The starting design is a nanobody aimed at a cyclic-phosphate processing Receiver domain-containing protein from Rikenellaceae. The model cannot place it on that target with confidence, so at first no contact can be relied on. All structures and outcomes here are computed from a model of the interface, and none is measured.

Target sequence: MKTYKVLLDDYRNPEDVYYLTHDEVYLEQGWLVVRSFEELTANISGYYHRGAFPYLVSFDSAISTMHLSRDSGSVETFVEKTAVDCACWLAEYVAKYALELPEVRVHSSDDEAAKSILKVFDAFKEKK

Starting nanobody: QVQLQESGGGLVQAGGSLRLSCAASGSNIRIIYAGWYRQAPGKEREFVAGITPLGYTKYADSVKGRFTISRDNDTVYLQMNSLKPEDTAVYYCAALIVPPSRPDYADDYWGQGTQVTVSS

Modelled complex:
Amino acid sequence: MKTYKVLLDDYRNPEDVYYLTHDEVYLEQGWLVVRSFEELTANISGYYHRGAFPYLVSFDSAISTMHLSRDSGSVETFVEKTAVDCACWLAEYVAKYALELPEVRVHSSDDEAAKSILKVFDAFKEKK
Amino acid sequence: QVQLQESGGGLVQAGGSLRLSCAASGSNIRIIYAGWYRQAPGKEREFVAGITPLGYTKYADSVKGRFTISRDNDTVYLQMNSLKPEDTAVYYCAALIVPPSRPDYADDYWGQGTQVTVSS
């Protein structure tokens, strides 16, 4: 199985994340950058069907926002998929195909959002 | 406010069965995962069973083959068969939940616990 790294971030590249984190992994080659839930799921599943799966996924916590939409005198709530949704998808994809879970990082200054993402993956870990 | 409420505990003779339920209150909540934990007197809380939204399950070795976790939308169940005195404990429901007001956040919620007592 060929392997690679994924950066989930709606506007930054790995080198931008290096300057924020000082983690030299972001200076390495082999990053796939995805900008949304849809890009994450399409690329990871597509590469898996071609014999590649990531060993590291780095999450931004702020890849979408809640907003209200209004049309023709009514108010509807529409919420784009969030980083938590991305985490859920990946964790269940790994379980579905009996894959090895990638190393997960969160490159965010929002500690509560980072904990939320990490809690998703902790739910799949073995319990004693 | 999201709250978890357990029910179905009680006293049962060894070899008997109980079915625990855990109802999550609140509208439009998303349960990312749910599980049952137990704590016997003088012991640490231990994992019993867990379930994901797609229905993948995990069990502690001590309960495999005797207990079955299941879920519907807002309720998580634990079917407990072939009960032993060693299963005597307070059983807690726990869930990782995303409330609709904060779709980018998830947090752990715990029930208050329900006593299960298995007599010999």

Residues are numbered sequentially along each chain, not by an antibody scheme. Each trial makes replacements in the baseline, the best design so far, and is compared with it.

What happens with Y33F in the nanobody's CDR1 and D107Q in its CDR3? One replacement removes a hydroxyl and the other a negative charge, at positions with no established contacts. The pair ranks worse than the start. Its placement is still uncertain, so there is no structural explanation to offer.

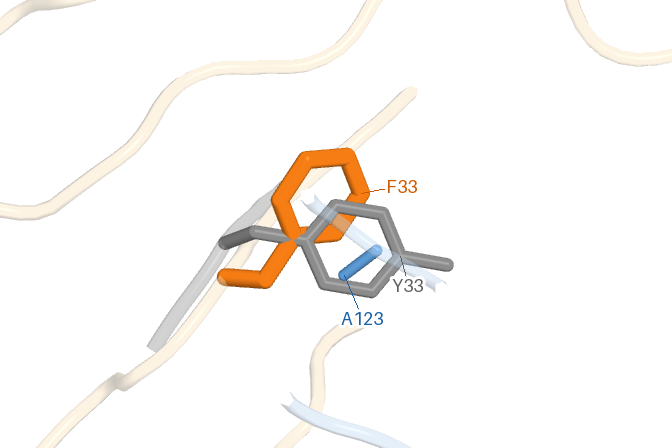
Y33F near target A123, with the old side chain in gray, the new one in orange and target residues in blue. Dashes in these pictures mark polar contacts in a single prediction; a bond that most other predictions lack is treated as absent in the text.

How does Y33F fare alongside D108V? This trial swaps the neighboring CDR3 aspartate, also without a known partner, for a hydrophobic residue. The calculation disfavors the combination. Again no reliable pose emerges, and neither replacement can be singled out.

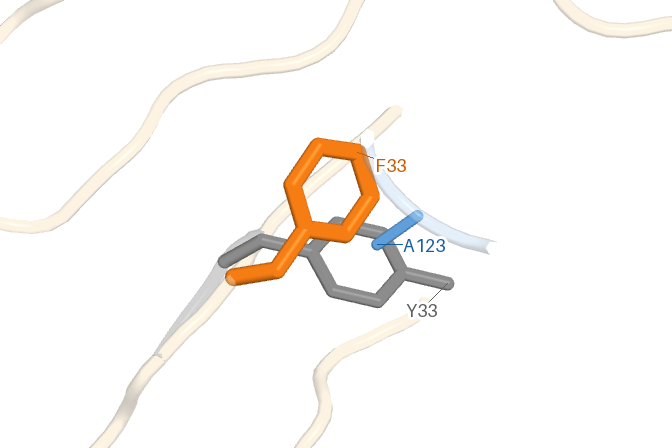
Y33F shown with target A123.

What about P100Y and P103G? Neither CDR3 proline has a defined contact, but proline restricts the shapes a backbone can take. The variant is predicted to bind worse and still finds no settled position. A looser loop could be responsible, though no contacts support that guess.

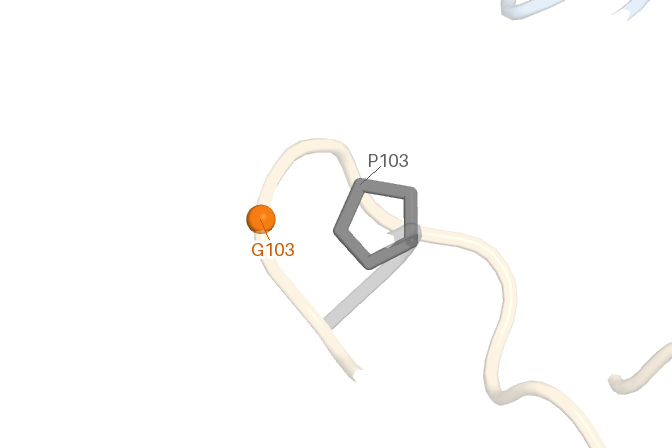
P103G, with the old binder laid onto the new pose and no target residue close enough to draw.

What does K58N do in CDR2? A long, positive lysine with no established partner becomes a short, neutral amide. Predicted affinity increases greatly, and this becomes the baseline. The nanobody now has a credible pose, with N58 resting against target E126 and hydrogen bonding to the backbone of K127, in the target's C-terminal tail. An amide plausibly suits that exposed backbone, although a change in the whole pose is hard to explain by one bond.

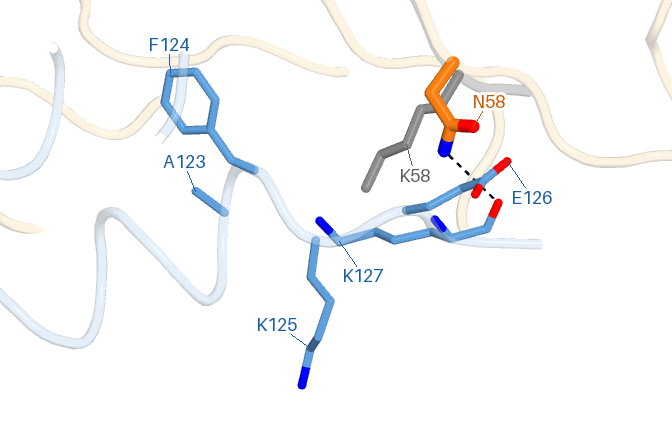
K58N beside the target stretch from A123 to K127.

How do L96G and Y105N affect this pose? In CDR3, L96 lies against K119 and V120 on a target helix, while Y105 hydrogen bonds to target D110 and covers E112 and A113. The pair is predicted to be severely damaging, and the model can no longer place the nanobody. Both replacements remove nonpolar surface, a likely cost that cannot be divided between them.

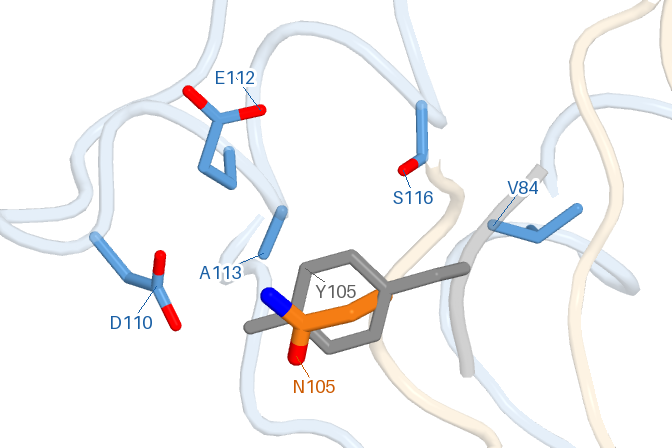
Y105N with target V84, D110, E112, A113 and S116.

What if the changes are Y33I and Y105G? The nanobody's Y33 sits against target A123 and F124, and Y105 has the contacts around D110 just described. The variant ranks far worse and has no dependable pose. Isoleucine lacks the flat ring and glycine has no side chain, so packing probably suffers in both loops.

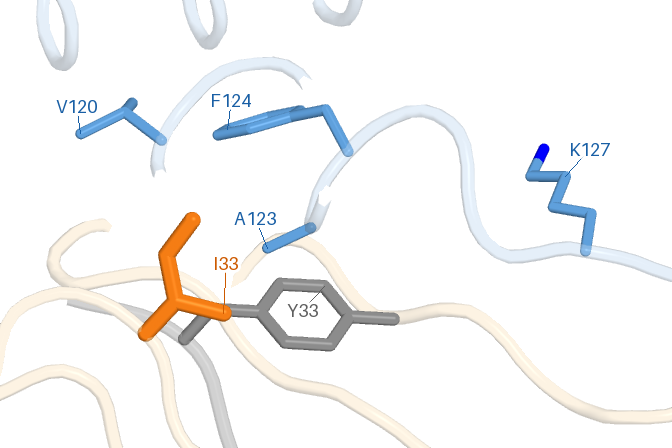
Y33I with target V120, A123, F124 and K127.

What does Y33F do alone? It retains the ring that meets target A123 and F124 and deletes only the hydroxyl. Predicted affinity decreases sharply, and the pose becomes uncertain. Here the effect belongs to a single replacement, which suggests that the hydroxyl matters. The contacts do not say why, since Y33 shows no hydrogen bond to the target.

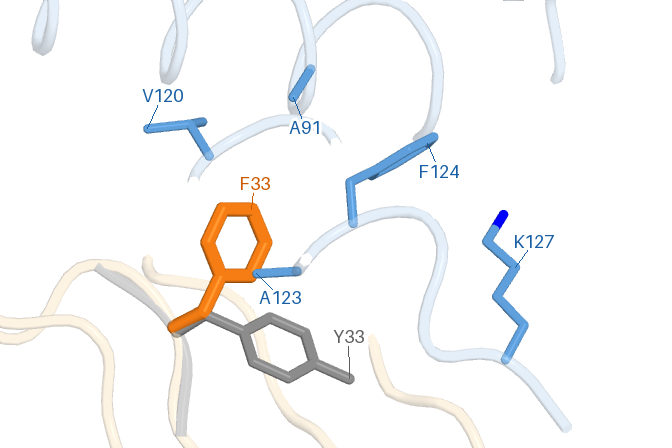
Y33F among target A91, V120, A123, F124 and K127.

How does Y33R combine with Y105F? Arginine puts a charge where tyrosine meets target A123 and F124, and phenylalanine lacks the group that bonds to target D110. The calculation strongly disfavors the pair, leaving no trustworthy pose. Charge against a nonpolar patch and a missing hydrogen bond are both plausible causes.

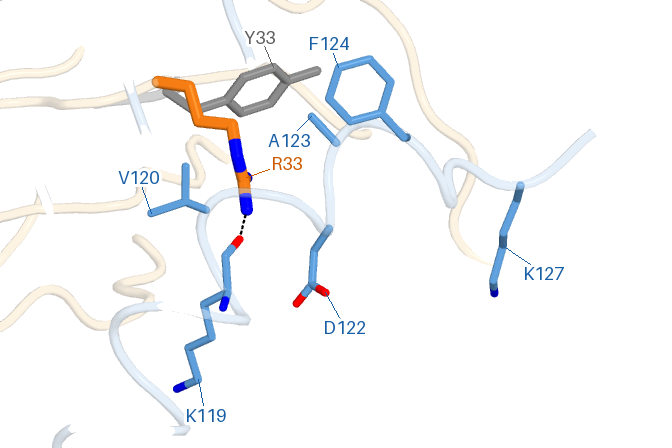
Y33R near target K119, V120, D122, A123, F124 and K127.

What comes of larger rings in CDR1, with I32F and Y33W? I32 touches target C88, while Y33 lies on A123 and F124. The variant is predicted to bind far worse, and its position is unresolved. Crowding against the target helices is possible, but so is the loss of tyrosine's hydroxyl.

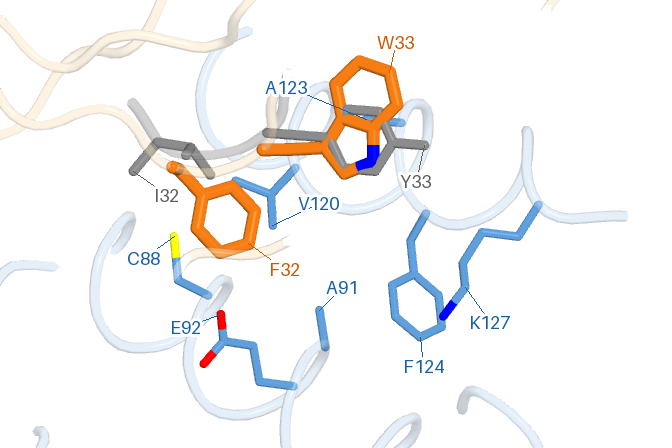
I32F and Y33W with target C88, E92, V120, A123 and F124.

What do T52R and Y59W do in CDR2? T52 hydrogen bonds to target E92 and leans on F124, whereas Y59 only grazes K127. The pair ranks worse, although the pose survives. R52 keeps the F124 contact but bonds to the backbone of A123 and F124 instead of E92. W59 makes no lasting contact, and the nanobody's P53 settles against E92. The long arginine may fit less well than threonine, though tryptophan could share the cost.

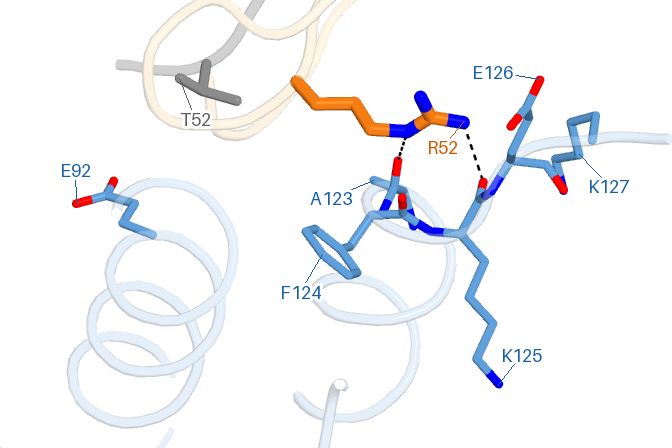
T52R with target E92 and the stretch from A123 to K127.

And how does T52V fare? Valine has nearly the shape of threonine, with a methyl in place of the hydroxyl that bonds to target E92. The replacement is predicted to be highly damaging, and the model loses confidence in the pose. This baseline seems to need a hydrogen bond donor here, which would also fit the milder outcome with arginine.

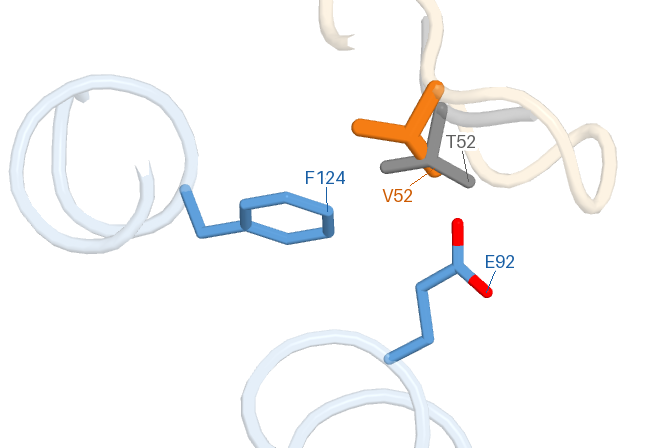
T52V beside target E92 and F124.

What is the effect of R30G with Y33I? In CDR1, R30 forms a salt bridge with target D85, and Y33 contacts A123 and F124. Predicted affinity decreases steeply, with no clear pose remaining. Glycine cannot make the salt bridge, but every variant without Y33 has lost ground, so the share due to R30G is unknown.

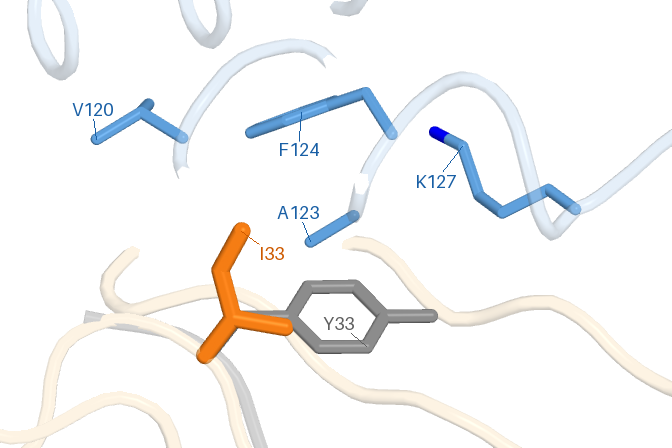
Y33I shown against target V120, A123, F124 and K127.

What about R30K with P53S? R30 pairs with target D85, while P53 in CDR2 only brushes E92 and F124. The combination is predicted to be advantageous and becomes the baseline, with N58 retained. K30 preserves the salt bridge, S53 hydrogen bonds to E92, and the nanobody's Y33 now also reaches target K127. Giving the glutamate a hydroxyl partner is an appealing explanation, but the trial does not separate the replacements.

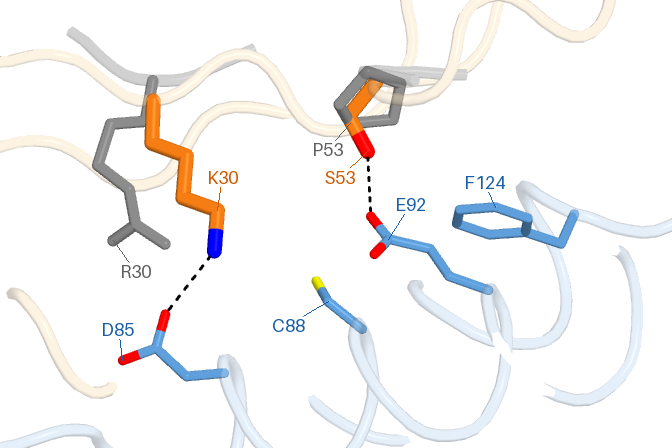
R30K and P53S with target D85, C88, E92 and F124.

How does CDR3 respond to R102G and D107T? R102 forms a salt bridge with target E112, and D107 forms one with K119. The variant ranks far worse and cannot be placed reliably. Neither new residue is charged, so the loop probably loses its electrostatic match to this helix. Glycine may also make it more flexible.

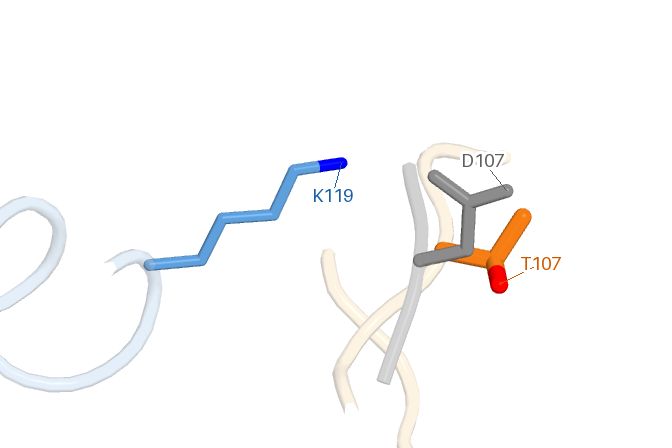
D107T near target K119, with the variant laid onto the earlier design's pose.

What follows from Y105H and A106V? Y105 bonds to target D110 and lies across D110, E112 and A113, while the backbone of A106 hydrogen bonds to target S116. The calculation disfavors this pair. H105 keeps only the E112 contact. V106 retains the backbone bond and presses against S116, K119 and V120, and the nanobody's I32 gains contact with F124. The added packing apparently fails to make up for the shorter ring's lost reach, though valine could itself be a poor fit.

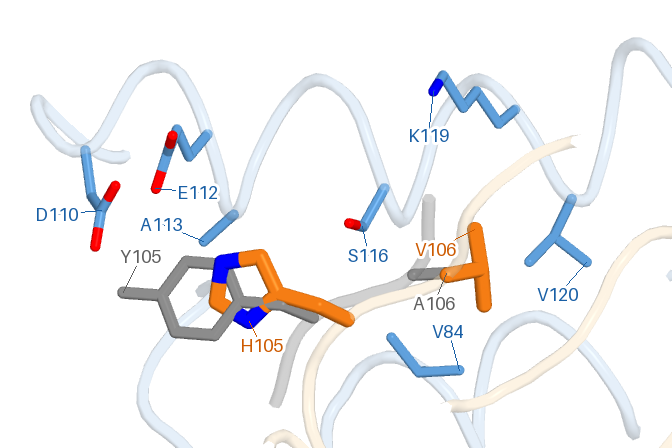
Y105H and A106V with target D110, E112, A113, S116, K119 and V120.

What do P99L and D104E bring to CDR3? P99 has no consistent target contact, and D104 only skims target S64, T82, V84, A113 and S116. The variant is predicted to bind better, and both replacements join the baseline. L99 still has no steady partner, while the longer E104 rests on T82. The nanobody's D107 also comes close to target E112, a potentially repulsive pairing. Extra reach or a change in loop shape may help, but the contacts explain the gain only partly.

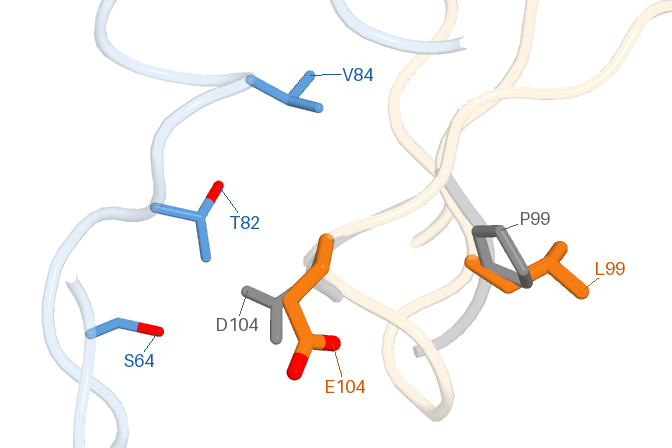
D104E and P99L with target S64, T82 and V84.

What does L96F do? In this baseline, the nanobody's leucine lies against target K119, and phenylalanine is a larger, stiffer hydrophobic residue. The replacement ranks far worse. F96 touches S116, K119 and V120, but the nanobody's I32 loses its contact with V120. The ring may intrude on its neighbors' packing, a reminder that touching more of the target need not improve the fit.

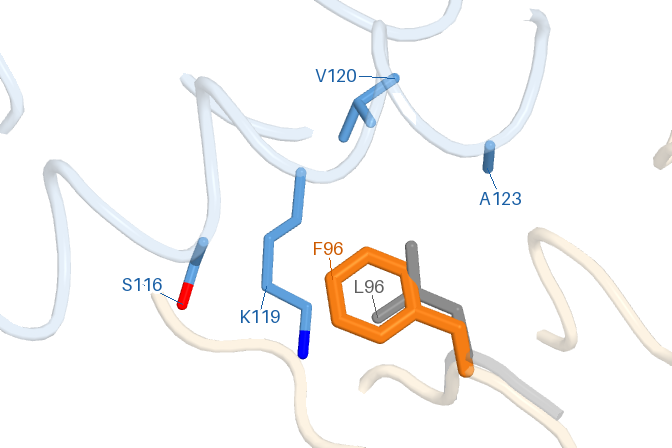
L96F with target S116, K119, V120 and A123.

How does CDR2 take L54G and N58K? L54 rests on target E92 and N58 bonds to the backbone of K127, and the second replacement restores the original lysine. The pair is predicted to be tolerated, ranking about the same, so the baseline stays. G54 hydrogen bonds to E92 through its backbone, and K58 lies against E126. The nanobody's T52 also bonds to and packs against E92, and its L96 gains contact with target V120. These contacts may offset the lost bond, or N58 may matter less after the intervening changes.

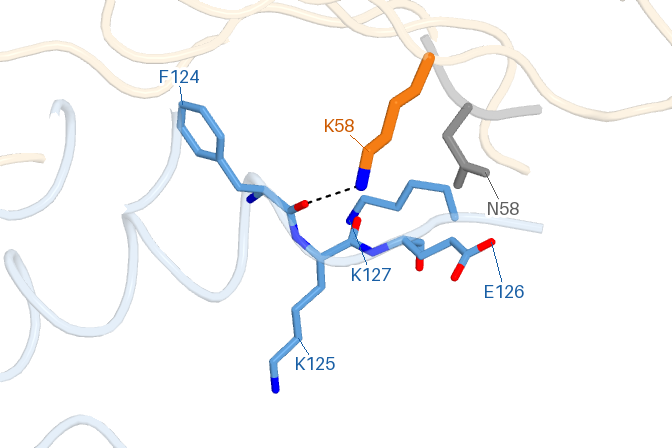
N58K beside target F124, K125, E126 and K127.

The best design overall carries R30K, P53S, K58N, P99L and D104E. It ranks far better than the start, and the model is moderately confident of its interface.

Final nanobody: QVQLQESGGGLVQAGGSLRLSCAASGSNIKIIYAGWYRQAPGKEREFVAGITSLGYTNYADSVKGRFTISRDNDTVYLQMNSLKPEDTAVYYCAALIVLPSRPEYADDYWGQGTQVTVSS

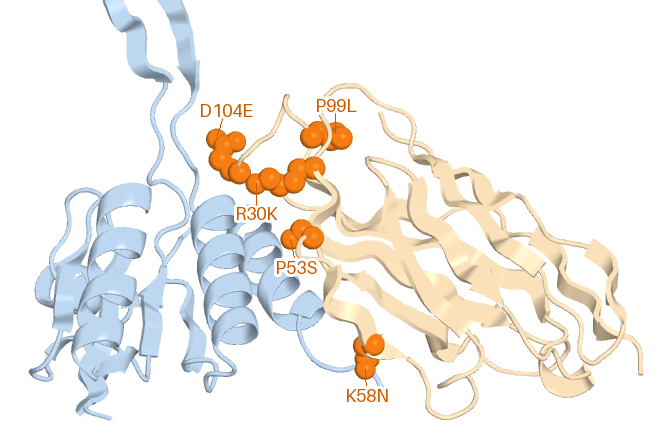
The final complex, with the target in pale blue, the nanobody in pale orange and side chains that differ from the start as orange spheres.

For this target, the predictions favor closely fitted packing on its helices, bordered by complementary charges and hydrogen bonds. The nanobody's I32 covers target C88 and V120, Y33 meets A123 and K127, and L96 rests on K119. Tyrosine is preferred at 33, where even phenylalanine is strongly disfavored, and leucine at 96, where a ring appears too bulky.

Around target E92, the predictions favor hydrogen bond donors in CDR2. S53 supplies one in the final design, while T52 lies on target F124 and should stay polar, judging from the valine trial. Y56 on target A95 and K96, and framework F47 on K127, extend the interface but remain untested. N58 suits the backbone of the target's tail, although lysine is tolerated there in the later design alongside G54.

The favored design also sets positive residues at 30 and 102 against target D85 and E112, and D108 against K119. Its Y105 reaches target D110, the backbone of A106 bonds to S116, and P103 and E104 meet T82. Support for these positions comes from the modelled pose and from combined replacements, so their individual worth is less certain. On this evidence, the changes to avoid are stripping the salt bridges, replacing Y33 or Y105, making position 52 nonpolar, and adding bulk where the fit is already close.